# Exploring a minibinder interface on a STAS/SEC14 domain protein

The target, a STAS/SEC14 domain-containing protein from Cytophagales: MILYQKPYLTIEHDESLSCLIQRWKGFATSDQFREGIKQSVLYFEEKKINKLISDTKDFAVVKKDDTDWVASHATPIMVKNGLKYMAFILPTNVFTQVSVNNFKSKADDILQIQYFDDYSKAIHWLSSL

The starting design, a 63-residue minibinder: MKKFSKRQWRLIELAVEHLFPGDDEVMDLLETASEEDIANLLAAARANAAANPKEFEELEREQ

Modelled complex:
């Protein structure tokens, strides 16, 4: 079920997997990026979800302040509301990889994150849990 | 194989400093970055440069 849809972000809920799916593509301003993250936080507060897919394969650079905010503010709220397992689909853009590494350095301590180059592999892992 | 004009180089430096302040190693990625990666970097910096949009516009016009 599609819960949120913008040119740069689609958020879906897979109820059978208890999973929220973020599909990022193109670029987003700081305001647009943070609004999409805030929507994801609301869905963790409202729904029974314990898994997250963040698909950034075709996504643009996110500035350091925004990834810091996700790791220090938004992610802890999602973990408090049930998030246990996160699959991160890595971007191909080398500068966007810096954004992901900044997030990883702060988030690896607070939930189980696995990193994939392929969406099907992420689904297989989450389905095995 | 990538050659940048002085103005292009300055625009890239401003983008990197805006998006990743204090990270001295990000400029090294230009050796492996595609043209698409660099265009994406510049687009992201421009979209988020509310404090200094004028400087980006001036450099882009000169290119």

The site on the target includes a stretch from Gly26 to Ser30, another from Phe59 to Lys64, and Asn93 with the helix carrying Val94, Phe95 and Val98. The starting binder meets it with three helices and their connecting loops. All structures and outcomes here are computed, and none has been tested experimentally.

Each candidate is made from the current lead, the best design so far, and compared with it.

## 1. Asn48→Asp

Problem: What does a negative charge do at binder position 48, in helix 3?

Solution: Asn48→Asp improves predicted binding and becomes the current lead. Asparagine hydrogen-bonds to target Ser30, whereas aspartate forms a salt bridge with target Lys63. That charge pairing may outweigh two losses elsewhere: binder Leu19's contact with target Val61, and binder Asp37's hydrogen bond to the target's Val94 backbone.

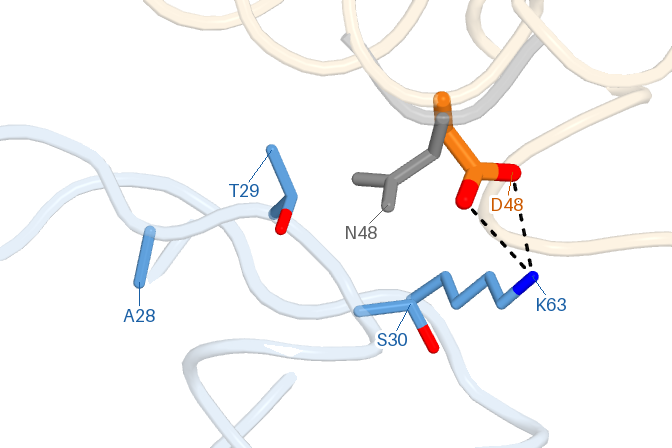
Asn48→Asp near target Ser30 and Lys63, with the old side chain gray, the new one orange and target residues blue. Each close-up shows one of several predicted models, with close polar atoms joined by dashes; the discussion ignores those that don't recur across predictions.

## 2. Leu29→Ala

Problem: How does helix 2 respond to a smaller side chain?

Solution: With Leu29→Ala, predicted binding is essentially unchanged, so the lead stays. Leucine rests against target Phe95, and alanine touches both Phe95 and Val94. Binder Leu30 and Asp23 gain contacts while binder Asn40 loses some, and these shifts may cancel.

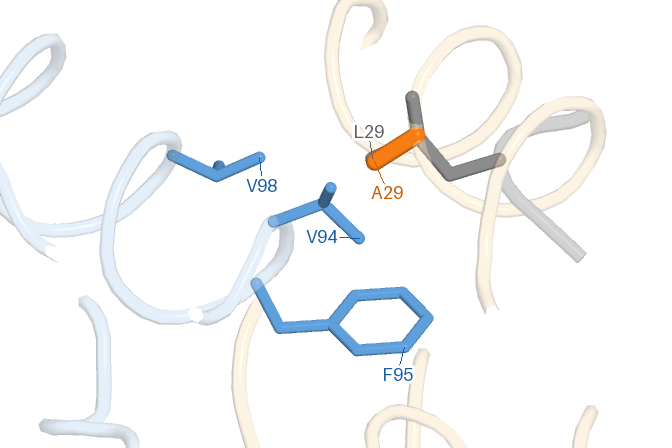
Leu29→Ala beside target Val94, Phe95 and Val98.

## 3. Phe20→Leu, Leu29→Lys and Asp37→Tyr

Problem: What happens when three interface residues change chemistry together?

Solution: Phe20→Leu, Leu29→Lys and Asp37→Tyr are computed to be highly unfavorable, and the binder cannot be placed reliably. In the lead, Phe20 covers target Val61 and Val98, Leu29 meets Phe95, and Asp37 lies against Asn93, Val94 and Phe95. Any of the three could be responsible, so all are dropped without individual blame.

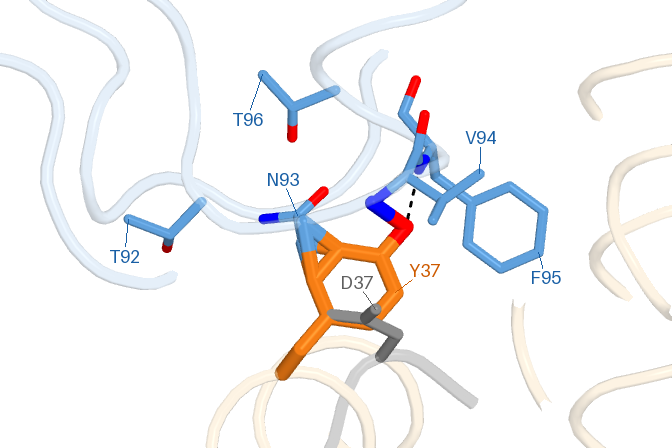
Asp37→Tyr near target Asn93, Val94 and Phe95.

## 4. His18→Tyr

Problem: What does a larger ring do at helix 1's position 18?

Solution: The calculation favors His18→Tyr, which joins the lead. Histidine has no consistent partner, and tyrosine only grazes target Lys63. The benefit may be indirect: binder Leu19, Leu29 and Leu30 gain hydrophobic contacts with target Val61, Val94 and Phe95, respectively, although binder Asn40 and Asp48 lose some contact.

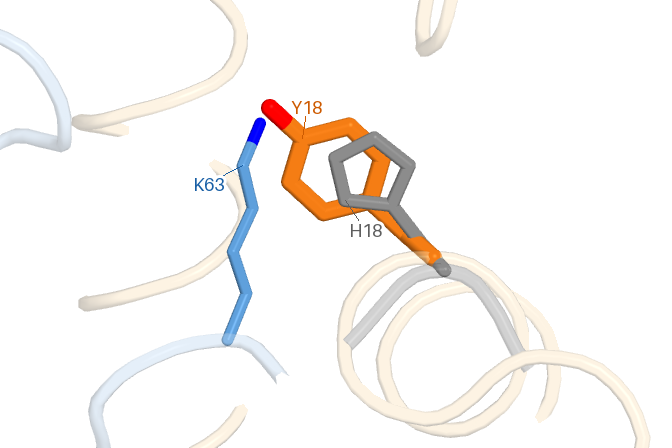
His18→Tyr beside target Lys63.

## 5. Leu29→Ala

Problem: How does this mutation behave with binder Tyr18 present?

Solution: Leu29→Ala now reduces predicted binding and is set aside. Both side chains touch target Val94 and Phe95. Binder Asp23 and Glu25 gain hydrogen bonds, but binder Val26 leaves target Val98. Leucine's bulk may count for more in this lead, where it already reaches Val94.

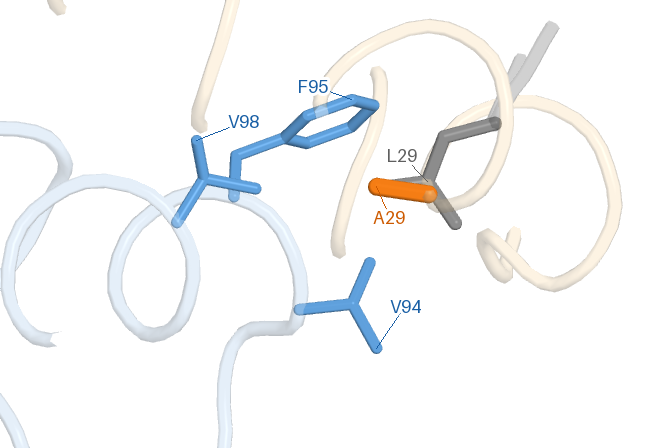
Leu29→Ala against target Val94, Phe95 and Val98.

## 6. Leu19→Tyr, Asn40→Leu and Ala43→Leu

Problem: What follows from a ring in helix 1 and two leucines in helix 3?

Solution: The candidate with Leu19→Tyr, Asn40→Leu and Ala43→Leu is expected to be a stronger binder, and all three carry forward. Tyr19 preserves leucine's contacts with target Val61 and Lys63 and its backbone hydrogen bond to Lys64. Leu40 settles against target Ala60 and Asn93, where asparagine only brushed Asn93. Leu43 reaches target Phe27, which alanine does not.

Binder Asp37 adds a backbone hydrogen bond to target Asn93, while binder Asp48 loses its salt bridge. Broader hydrophobic coverage plausibly explains the gain, but no single mutation can take credit.

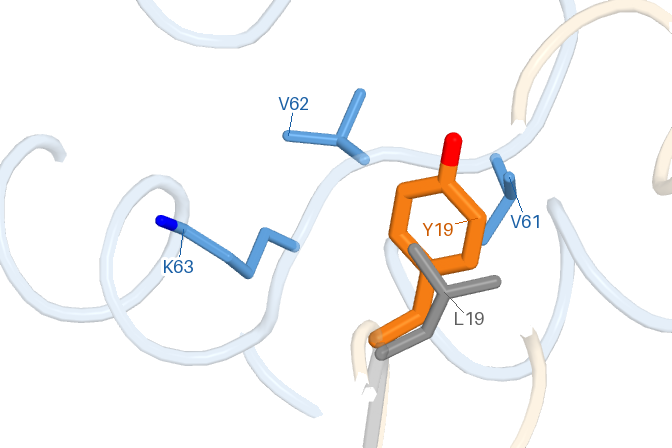
Leu19→Tyr alongside target Val61, Val62 and Lys63.

## 7. Asp37→Leu, Leu40→Tyr and Leu41→Glu

Problem: Can polar and nonpolar positions be rearranged along helix 3?

Solution: Asp37→Leu, Leu40→Tyr and Leu41→Glu sharply reduce predicted binding, leaving no dependable binding arrangement, and are discarded. Leucine cannot make Asp37's side-chain hydrogen bonds around target Asn93 and Val94. Tyrosine adds bulk near target Ala60, and glutamate puts charge where Leu41 meets target Val61 and Phe95. Each is a possible cause.

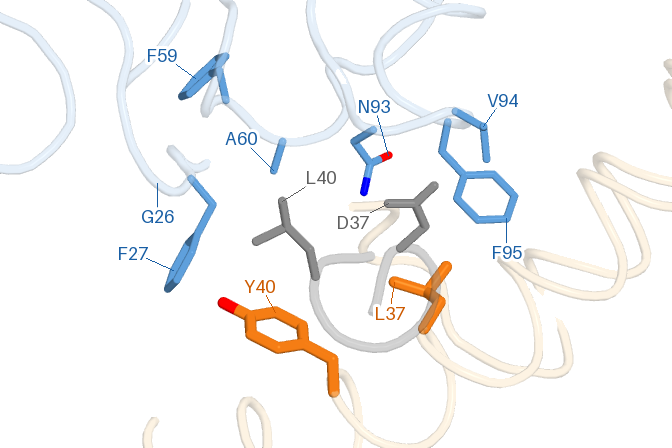
Asp37→Leu and Leu40→Tyr, laid onto the earlier design's pose, near target Phe27, Ala60, Asn93, Val94 and Phe95.

## 8. Asp23→Ser

Problem: Does charge matter in the loop before helix 2?

Solution: Asp23→Ser is about neutral in the calculation, and the lead keeps aspartate. Neither side chain makes a lasting target contact here, which probably explains the indifference.

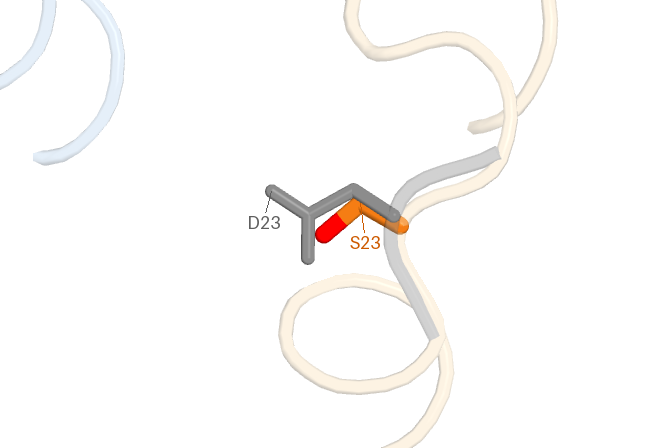
Asp23→Ser, with no target residue close enough to be drawn.

## 9. Leu30→Asn, Leu40→Ile and Leu43→Lys

Problem: What happens when three interface leucines are exchanged?

Solution: The calculation disfavors Leu30→Asn, Leu40→Ile and Leu43→Lys, so the leucines remain. Asn30 and Lys43 only skim target Phe95 and Phe27, rings that the leucines sit against. Ile40 keeps target Ala60 but loses Asn93, as does binder Asp37's backbone hydrogen bond. Thinner packing is a likely cause, though the mutations' shares are unknown.

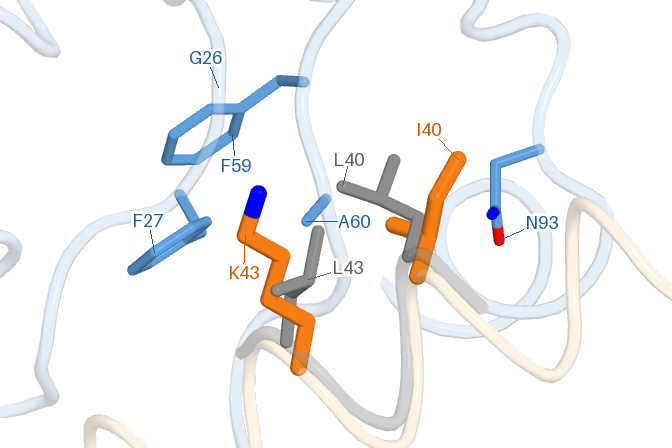
Leu40→Ile and Leu43→Lys near target Phe27, Ala60 and Asn93.

## 10. Ile38→Phe

Problem: How does an aromatic residue in helix 3 suit target Phe95?

Solution: Predicted binding holds about level with Ile38→Phe, which is not adopted. Both residues contact Phe95. Binder Val26 loses that ring, and binder Asp37 loses some contact with target Asn93, so the added bulk seems to bring no net benefit.

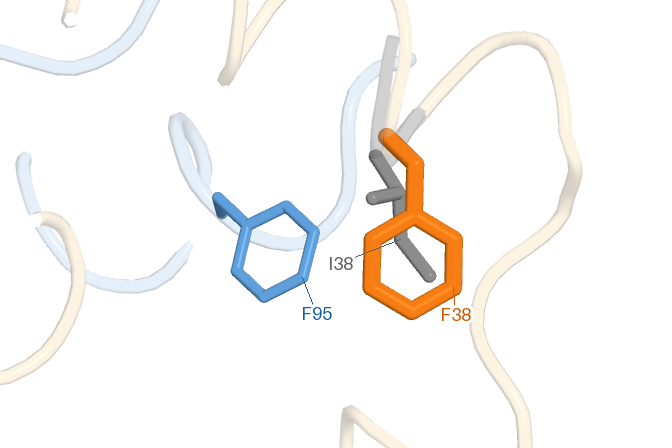
Ile38→Phe beside target Phe95.

## 11. Phe20→Val

Problem: What does a small hydrophobic residue do just after helix 1?

Solution: Phe20→Val is expected to give a much weaker binder and is dropped. Phenylalanine spans target Val61 and Val98, but valine reaches only Val98. Binder Val26 also loses target Phe95 and Val98, suggesting that the ring supports neighboring packing. Binder Asp48's salt bridge returns without rescuing the candidate.

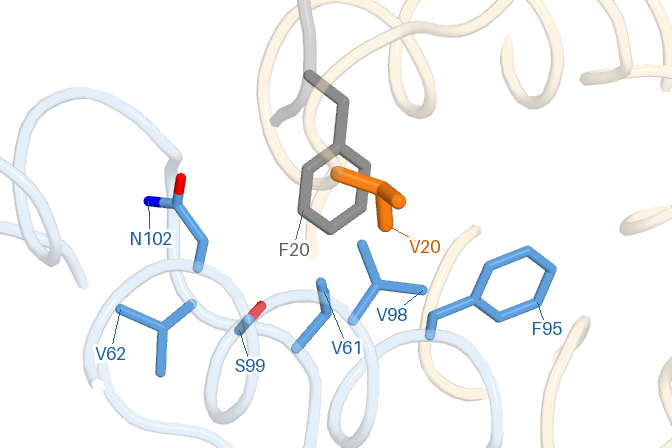
Phe20→Val among target Val61, Phe95 and Val98.

## 12. Phe20→Arg, Asp37→Ala and Asp48→Glu

Problem: How does the interface respond to redistributed charge?

Solution: Phe20→Arg, Asp37→Ala and Asp48→Glu are strongly disfavored by the calculation, with no trustworthy placement, and the lead stands. Arginine brings charge to a spot between target valines, and alanine removes Asp37's hydrogen-bonding side chain. Glutamate lengthens a residue that meets target Thr29 and the Ser30 backbone. Their effects cannot be separated.

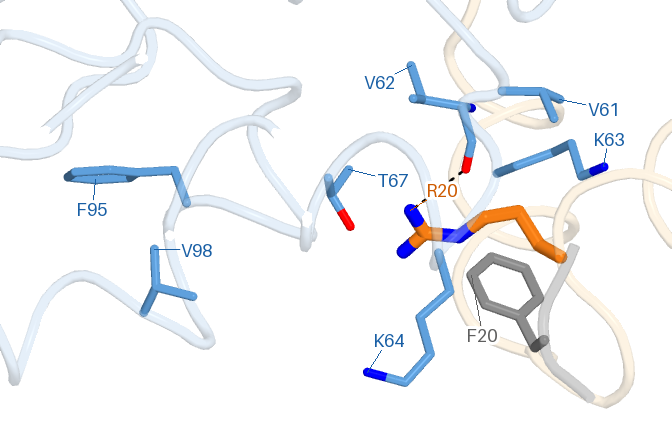
Phe20→Arg near target Val61, Lys63, Lys64 and Val98.

## 13. Phe20→Glu

Problem: Can binder position 20 take an acid, with target lysines nearby?

Solution: Predicted binding falls steeply with Phe20→Glu, so phenylalanine stays. Glutamate keeps target Val98 but loses Val61. Binder Tyr19 gains target Val62 but loses its backbone bond to Lys64, and binder Val26 loses Phe95 and Val98. Binder Asp48 regains its salt bridge, yet a carboxylate appears a poor substitute for the ring on this nonpolar surface.

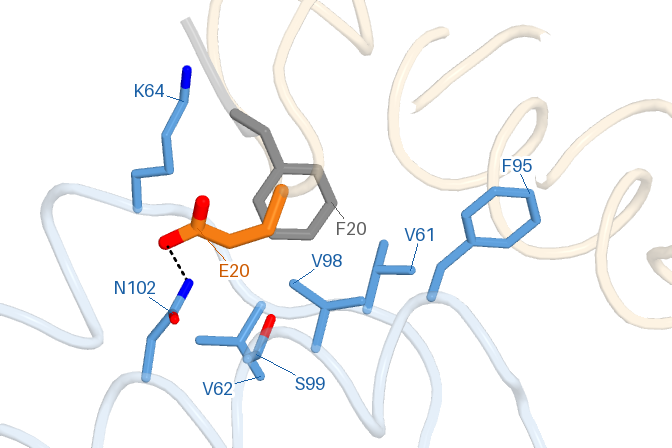
Phe20→Glu near target Val61, Lys64 and Val98.

## 14. Phe20→Ile

Problem: How does a larger aliphatic residue than valine fare here?

Solution: Phe20→Ile is computed to be very unfavorable and is rejected. Isoleucine touches both target Val61 and Val98, just as phenylalanine does, so the contacts do not explain the drop. Together, the substitutions suggest that the ring's size and flat shape matter beyond hydrophobicity alone.

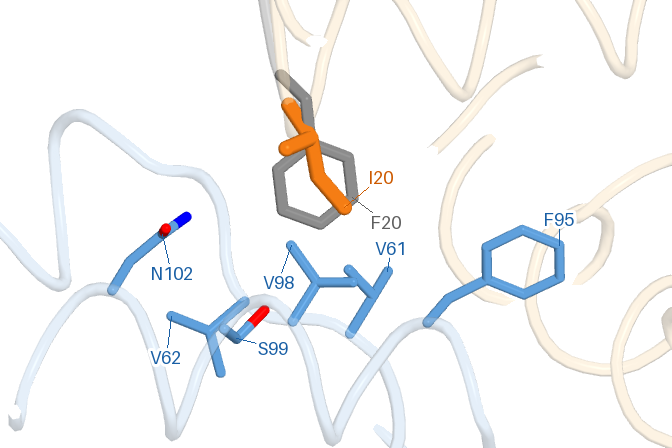
Phe20→Ile between target Val61 and Val98.

## 15. Ala44→Gly

Problem: What is one methyl group in helix 3 worth?

Solution: Ala44→Gly reduces predicted binding, and alanine is retained. Its methyl rests on target Phe27, which glycine scarcely reaches. Glycine also tends to destabilize helices, which may add to the cost.

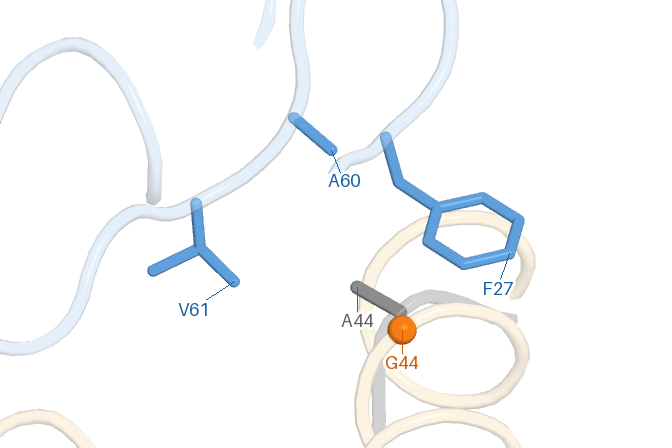
Ala44→Gly near target Phe27, Ala60 and Val61.

## 16. Ala47→Val

Problem: What does extra bulk do one helical turn farther along?

Solution: Ala47→Val leaves predicted binding roughly the same, and the lead is kept. Both residues touch target Phe27. Binder Leu40 loses target Ala60 and binder Leu41 loses target Val61, which may offset any benefit from the larger side chain.

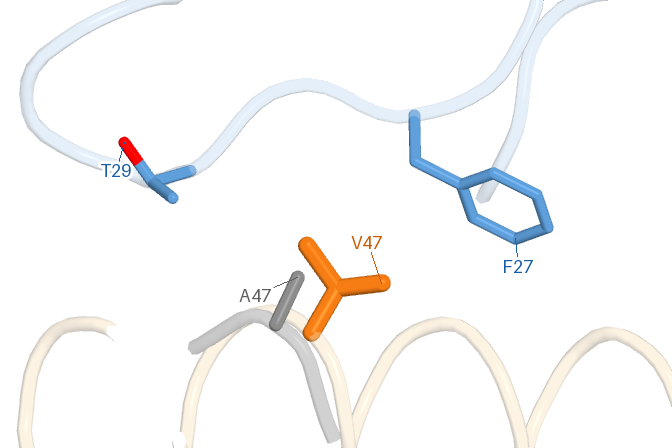
Ala47→Val beside target Phe27 and Thr29.

## The final design

The best design is candidate 6, carrying His18→Tyr, Leu19→Tyr, Asn40→Leu, Ala43→Leu and Asn48→Asp. Its interface is modelled with confidence, and its predicted binding is greatly improved over the start.

Final sequence: MKKFSKRQWRLIELAVEYYFPGDDEVMDLLETASEEDIALLLLAARADAAANPKEFEELEREQ

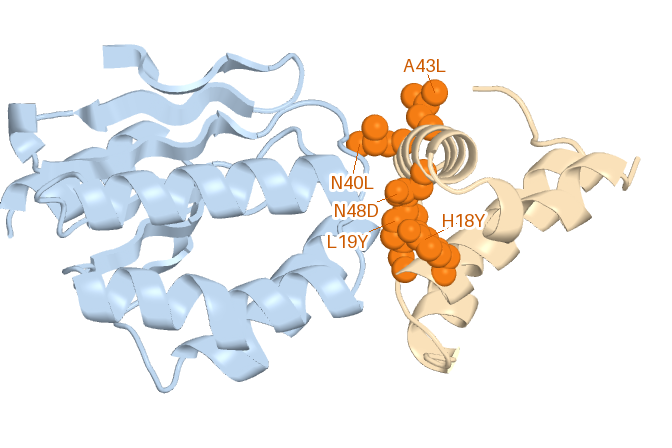
The final complex, with the target pale blue, the binder pale orange and side chains that differ from the start as orange spheres.

## What this target wants from a binder

The predictions favor broad hydrophobic coverage. The clearest preference is for phenylalanine at binder position 20, bridging target Val61 and Val98. Target Phe95 is surrounded by nonpolar binder residues 26, 29, 30, 33, 38 and 41, with leucine preferred over alanine at 29 once Tyr18 is present. Target Phe27 is covered by binder Leu43, Ala44 and Ala47, while binder Leu40 meets target Ala60 and Asn93.

Around this core, the calculation favors binder Tyr18 near target Lys63, with Tyr19 beside it bonding to the target's Lys64 backbone. Binder Asp37 hydrogen-bonds to target Asn93 and Val94 and looks worth keeping, though it is never changed alone. Aspartate is favored over asparagine at 48, but its salt bridge appears dispensable: in the final design it meets target Thr29 and Ser30.

The predictions argue against smaller or charged residues at 20, glycine at 44 and, more tentatively, polar replacements for the interface leucines. Extra bulk at 38 or 47 brings no computed gain.